# Mutating an antibody Fv against a DUF982 protein

The target was a DUF982 domain-containing protein from Phyllobacterium zundukense, of which the sequence used may be a single domain. The modelled site spanned two helices and the nearby loops.

Target sequence: MRNRPFPYVTIMTERVGRMHNVSSVEEAAEWLVMYWPRKHGEKLEAARRACLDCLEGTVTCTAARDAFIDAAKEADIYIRQQKV

Starting Fv: VH: EVQLLESGGGVVQPGGSLRLSCAASGFTFSDKLMNWVRQAPGRGLEWVSAILEIFRFIYYADSVKGRFTISRDNSKNTLYLQMNSLRAEDTAVYYCAKAEEDEDSDYTGPLIDYWGQGTLVTVSS VL: DIVMTQSPLSLPVTPGEPASISCRSSQSLLNWEGDNLLDWYLQKPGQSPQLLIYLASNRFSGVPDRFSGSGSGTDFTLKISRVEAEDVGVYYCMQRLRLPWTFGQGTRLEIK

All structures and effects on binding were computed, and none was measured. Binder residues are labelled VH or VL and numbered sequentially along each chain; residues without a chain label belong to the target. Each trial was built on, and compared with, the best design so far, called the template.

## Trial 1: glutamine in place of VH Asp104, asparagine in place of VH Tyr107, tryptophan in place of VL Arg98

With these mutations, predicted binding went down. VL Trp98 still lay against Trp31 and Tyr35 but could not replace the arginine's salt bridge to Glu14. VH Asn107 traded packing on Trp36 for contact with Arg38 and Lys39 and hydrogen bonds to that loop's backbone, while VH Gln104 only grazed Lys39. The lost salt bridge and aromatic packing may have outweighed these gains.

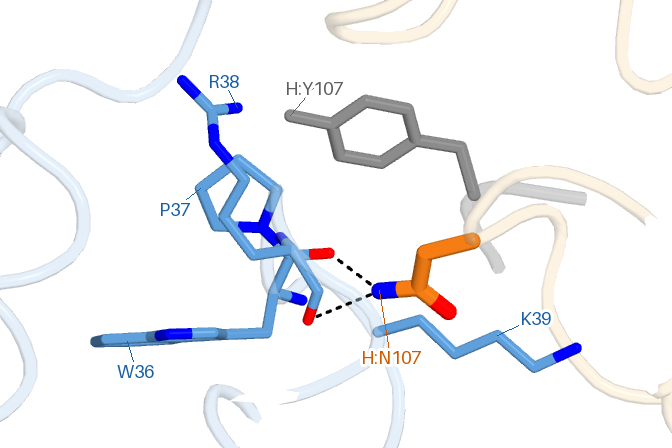
Asparagine (orange) in place of VH Tyr107 (gray), with target residues Trp36, Pro37, Arg38 and Lys39 in blue. The close-ups each come from a single predicted structure, whose polar contacts are dashed; the text counts only contacts that most of the models share.

## Trial 2: tryptophan in place of VH Phe57, tyrosine in place of VH Ile58, valine in place of VL Trp32

Per the model, this set probably impaired recognition of the target. VL Val32 kept the tryptophan's packing partners and added Met12, but its side chain could not hydrogen-bond to the Tyr35 backbone. VH Trp57 lost Val33, and VH Tyr58 found no steady partner. Either loss could have contributed.

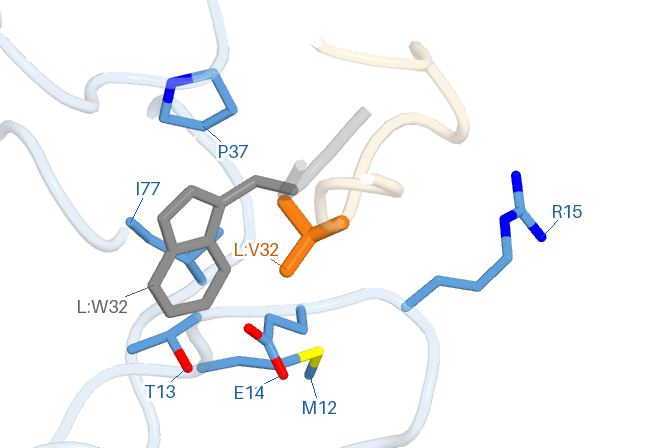
Valine in place of VL Trp32 near Met12, Glu14, Pro37 and Ile77, with the old binder laid onto the new pose.

## Trial 3: serine in place of VL Glu33, methionine in place of VL Leu99

Carrying this pair, the binder was predicted to bind better than the template, and replaced it. VL Ser33 brushed Pro37 and Arg38, where the glutamate had made no steady contact. VL Met99 gave up the leucine's packing on Glu30 and Met34 and its backbone hydrogen bond to Tyr35. These local changes hardly explained the gain. It may have come from a shift in pose, which brought VH Ile54 onto Leu52, and VH Phe55 and VH Phe57 onto Ala29.

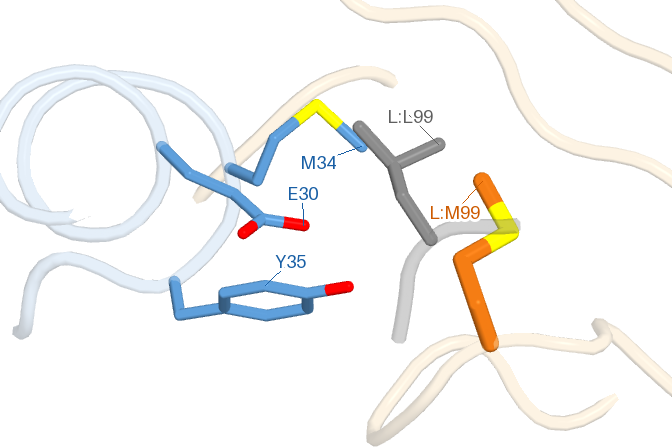
Methionine in place of VL Leu99, with Glu30, Met34 and Tyr35.

## Trial 4: aspartate in place of both VH Ile54 and VL Arg98

Our model suggested that the two aspartates severely hindered recognition. It could not place the binder reliably, so only the old contacts offered clues. One acid replaced a hydrophobic partner of Leu52, and the other reversed the charge paired with Glu14. Both were plausibly unfavorable.

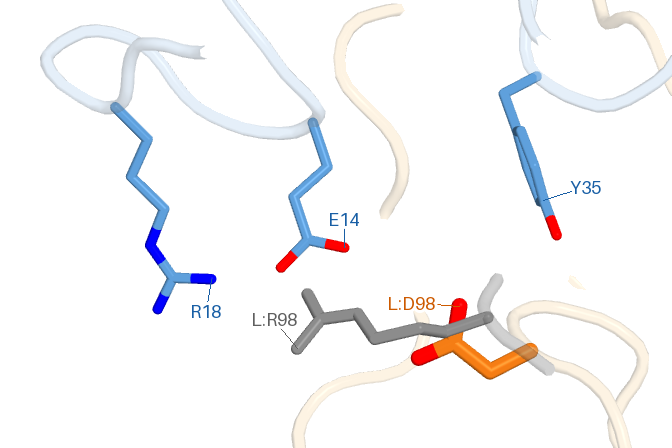
Aspartate in place of VL Arg98, with Glu14, Arg18 and Tyr35.

## Trial 5: glutamate in place of VH Arg56, tyrosine in place of VL Leu97

The computed verdict on this pair was a loss. Despite sitting near the like-charged Arg4, VH Arg56 had rested on Leu55 and hydrogen-bonded to its backbone. The glutamate merely skimmed the target's N-terminus. VL Tyr97 gained a hydrogen bond to Glu14, apparently too little to compensate.

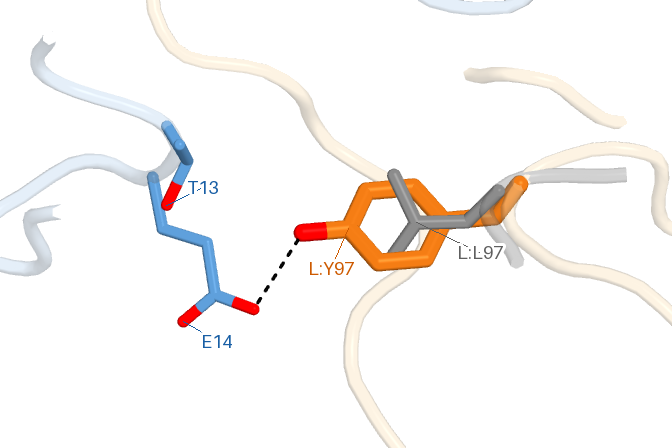
Tyrosine in place of VL Leu97, with Thr13 and Glu14.

## Trial 6: glutamine in place of VH Pro110, asparagine in place of VL Asp35

After these mutations, the predicted affinity was lower. VH Gln110 met Met34 as the proline had, but neutral VL Asn35 lost the aspartate's salt bridge to Arg38. That was a likely cost, although VH Tyr59 also slipped off Met34.

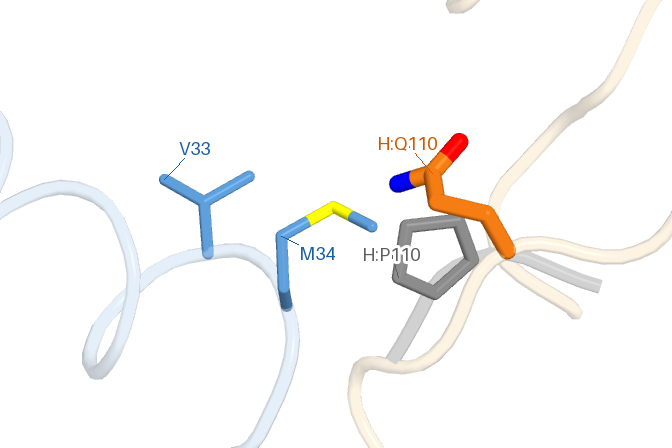
Glutamine in place of VH Pro110, with Val33 and Met34.

## Trial 7: glutamate in place of VL Arg96, proline in place of VL Arg98

Modelled binding fell sharply with this pair, and no dependable pose emerged. VL Arg96 had made no steady target contact, whereas VL Arg98 had paired with Glu14. Besides removing that partner, a proline and a nearby charge reversal may have distorted CDR-L3.

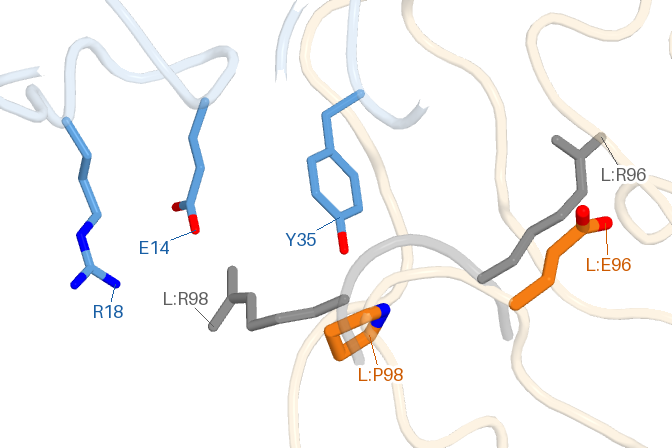
Proline in place of VL Arg98 and glutamate in place of VL Arg96, with Glu14, Arg18 and Tyr35.

## Trial 8: tryptophan in place of VH Phe55, tyrosine in place of VH Phe57, isoleucine in place of VL Trp32

According to the model, these mutations probably weakened recognition. VH Trp55 added contact with Arg48, and VL Ile32 with Pro37. However, VH Tyr57 lost Ala29 and Val33, VH Ile54 left Leu52, and VH Tyr59 lost its hold on Glu30. The two larger rings may have unsettled CDR-H2 against the helices.

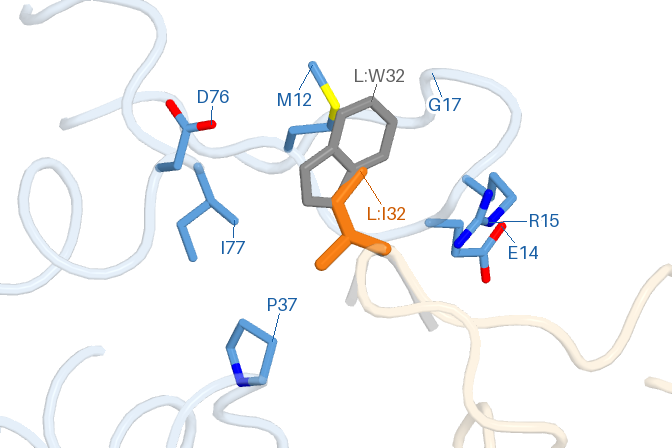
Isoleucine in place of VL Trp32, with Met12, Glu14, Arg15, Pro37 and Ile77.

## Trial 9: methionine in place of VL Asp35, isoleucine in place of VL Leu97

With this pair, the binder was expected to bind worse than the template. VL Ile97 stayed at the fringe of the interface, like the leucine, while VL Met35 lost the salt bridge to Arg38. Both a polar and a hydrophobic replacement had now accompanied a loss, suggesting that the aspartate's charge mattered.

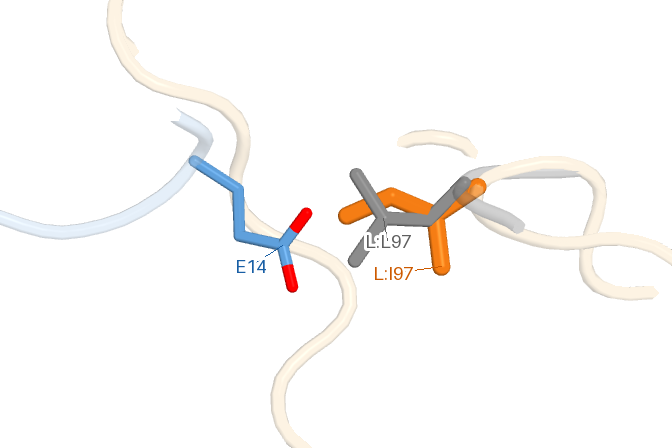
Isoleucine in place of VL Leu97, with Glu14.

## Trial 10: methionine in place of VH Leu52, leucine in place of VH Phe57, isoleucine in place of VL Trp32

Our model suggested that this set enhanced recognition, and all three mutations entered the template. VH Leu57 kept Glu30 and Met34 but released Ala29 and Val33. Flexible VH Met52 settled against Val33, which its predecessor had scarcely reached. VL Ile32 lay against Met12, Pro37 and Ile77 and formed a backbone-to-backbone hydrogen bond with Glu14, while CDR-H3 gained hydrogen bonds to Lys39 and Met34.

Trial 8 had included the same isoleucine and similar CDR-H3 bonds, so the difference probably lay in how CDR-H2 fitted the helices.

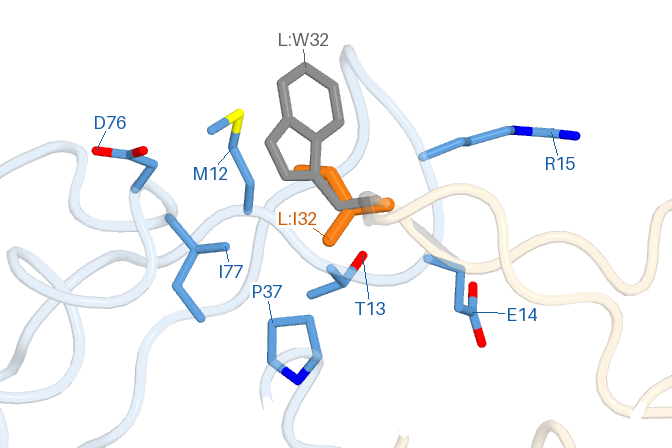
Isoleucine in place of VL Trp32, with Met12, Thr13, Glu14, Pro37 and Ile77.

## Trial 11: tyrosine in place of VH Phe55, glutamine in place of VL Leu30

The predicted verdict was a gain, and both mutations were carried forward. VH Tyr55 covered Ala29, Val33 and Leu52 just as the phenylalanine had, and VL Gln30 lost a faint contact with Glu14. The backbone of VH Ser105 gained a hydrogen bond to Lys39, but contacts at the mutated positions did not explain the improvement.

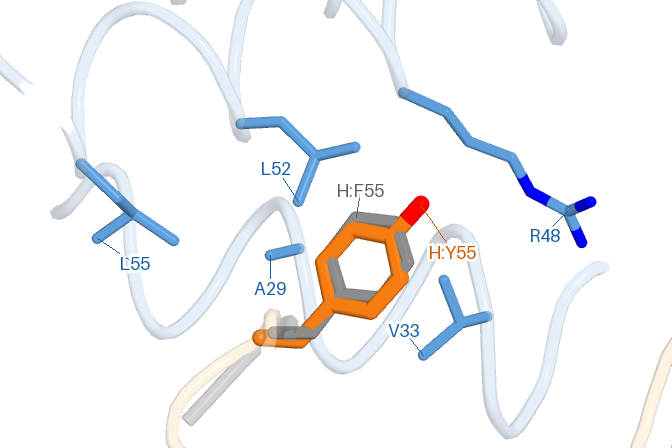
Tyrosine in place of VH Phe55, with Ala29, Val33, Arg48, Leu52 and Leu55.

## Trial 12: arginine in place of VH Leu57, glutamate in place of VH Asp106

After these mutations, the computed affinity was much lower. VH Glu106 preserved the backbone hydrogen bond to Lys39. VH Arg57 reached Glu26 and formed a salt bridge with Glu30, but it left Met34, as did VH Tyr59. A new charge pair seemed a poor exchange for hydrophobic cover of Met34.

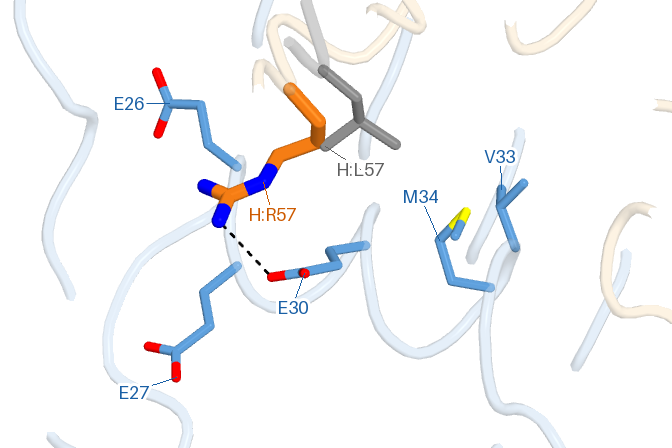
Arginine in place of VH Leu57, with Glu26, Glu30, Val33 and Met34.

## Trial 13: valine in place of VH Thr108, tyrosine in place of VH Pro110

Predicted binding dropped with this pair. VH Val108 kept Lys39, added packing on Val33 and Trp36, and hydrogen-bonded to Trp36 through its backbone. VH Tyr110 reached Val33 as well as Met34. Yet VH Ser105 and VH Tyr107 lost their hydrogen bonds to Lys39 and Met34 respectively, and VH Tyr59 left Met34. The added bulk may have displaced these neighbors.

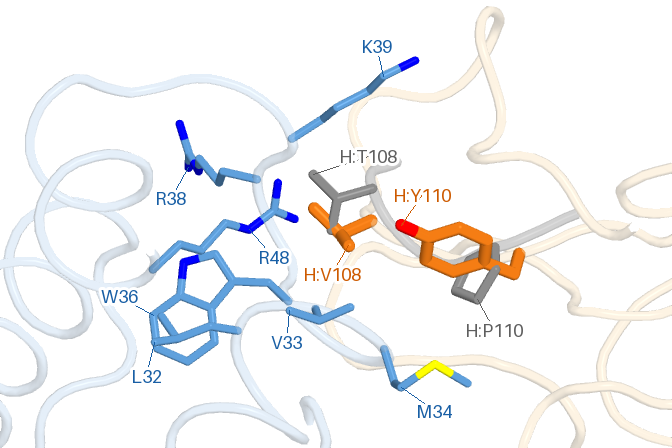
Valine in place of VH Thr108 and tyrosine in place of VH Pro110, with Val33, Met34, Trp36 and Lys39.

## Trial 14: valine in place of VH Thr108, glutamine in place of VH Pro110

Per the model, this pair probably left recognition intact, and the template was unchanged. VH Gln110 kept Met34 and added a hydrogen bond to the Val33 backbone. This perhaps offset several losses: VH Val108 only grazed Trp36, two backbone bonds to Lys39 disappeared, and VH Leu57 left Met34. Since trial 13 differed only at VH position 110, glutamine appeared better tolerated there than tyrosine.

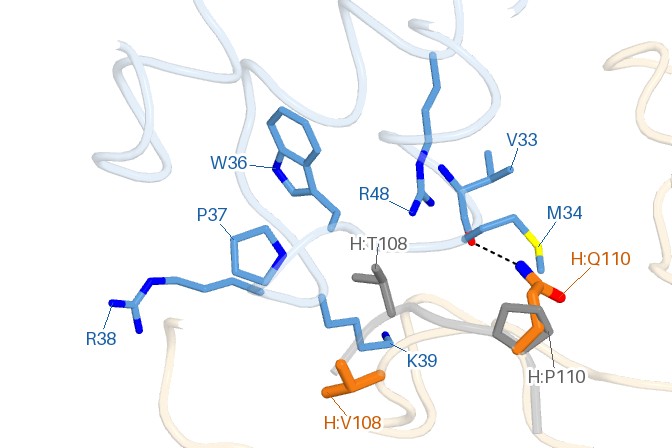
Valine in place of VH Thr108 and glutamine in place of VH Pro110, with Val33, Met34, Trp36 and Lys39.

## Trial 15: serine in place of VH Tyr59, lysine in place of VL Ser33

Carrying these mutations, the binder was predicted to bind far worse than the template. VH Tyr59 had hydrogen-bonded to Glu30 and lain against Glu30 and Met34, and the short serine did neither. VL Lys33 kept the contacts with Pro37 but brought a positive charge close to Arg38. Lost packing and repulsion could both have contributed.

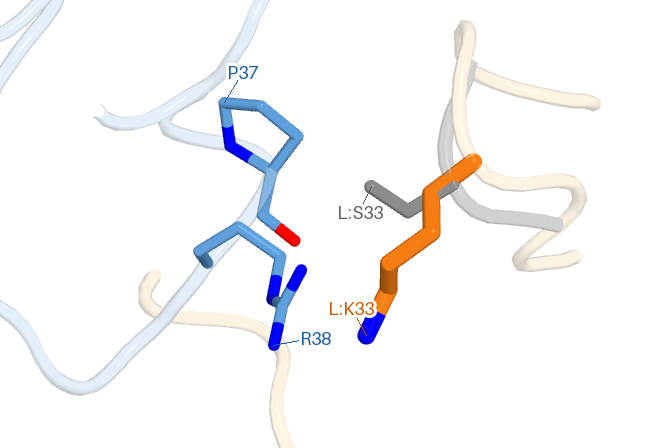
Lysine in place of VL Ser33, with Pro37 and Arg38.

## Trial 16: valine in place of VH Tyr59, histidine in place of VL Ile32

Our model suggested that this pair greatly hindered recognition. VH Val59 made no steady target contact. VL His32 exchanged the isoleucine's contacts with Glu14 and Pro37 for Met12, Ile77 and a hydrogen bond to the Asp76 backbone. A second large loss without VH Tyr59 pointed to that residue's importance, though neither trial isolated it.

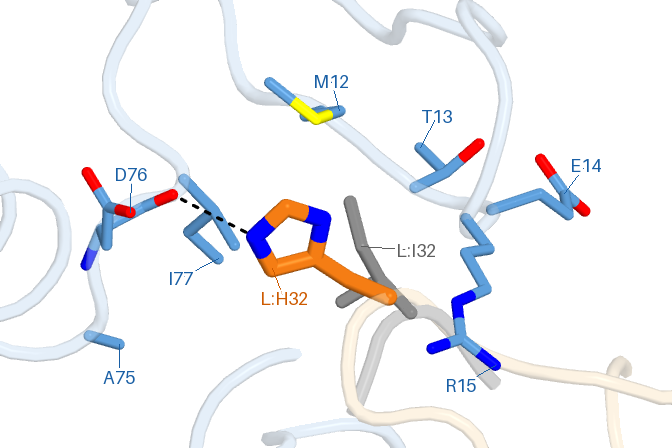
Histidine in place of VL Ile32, with Met12, Glu14, Asp76 and Ile77.

## The resulting design

The best design was the template from trial 11, predicted to bind far better than the starting Fv, with a confidently modelled interface. It combined VH Met52, VH Tyr55 and VH Leu57 with VL Gln30, VL Ile32, VL Ser33 and VL Met99.

Final Fv: VH: EVQLLESGGGVVQPGGSLRLSCAASGFTFSDKLMNWVRQAPGRGLEWVSAIMEIYRLIYYADSVKGRFTISRDNSKNTLYLQMNSLRAEDTAVYYCAKAEEDEDSDYTGPLIDYWGQGTLVTVSS VL: DIVMTQSPLSLPVTPGEPASISCRSSQSLQNISGDNLLDWYLQKPGQSPQLLIYLASNRFSGVPDRFSGSGSGTDFTLKISRVEAEDVGVYYCMQRLRMPWTFGQGTRLEIK

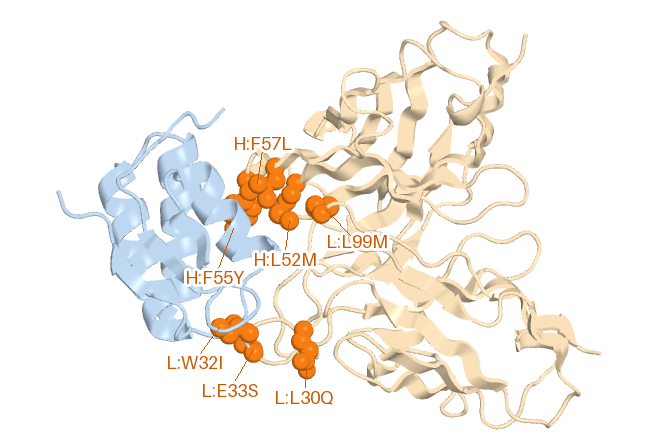
The whole final complex, with the target pale blue, the binder pale orange and side chains that differ from the start as orange spheres.

## What the predictions favored

Because mutations came in groups, the preferences at single positions remained inferences. On the helices, the predictions favored hydrophobic cover of Ala29, Val33, Met34 and Leu52. This came from flexible or aliphatic side chains at VH positions 52, 54 and 57, an aromatic ring at VH 55 and a compact residue at VH 110. Tyrosine suited VH 59, where it could both pack and hydrogen-bond to Glu30.

Along the target's loops, they favored a positive charge at VL 98 for Glu14, an acid at VL 35 near Arg38, and isoleucine at VL 32 with a small polar residue at VL 33 beside Pro37. CDR-H3 held the stretch from Met34 to Lys39 largely through hydrogen bonds involving backbone atoms.

The predictions argued against removing those charges, shrinking VH Tyr59, putting charges into the hydrophobic patch, placing lysine beside Arg38, or adding bulky rings at VH 57 or VH 110. Extra contacts often failed to help when established ones were lost in exchange.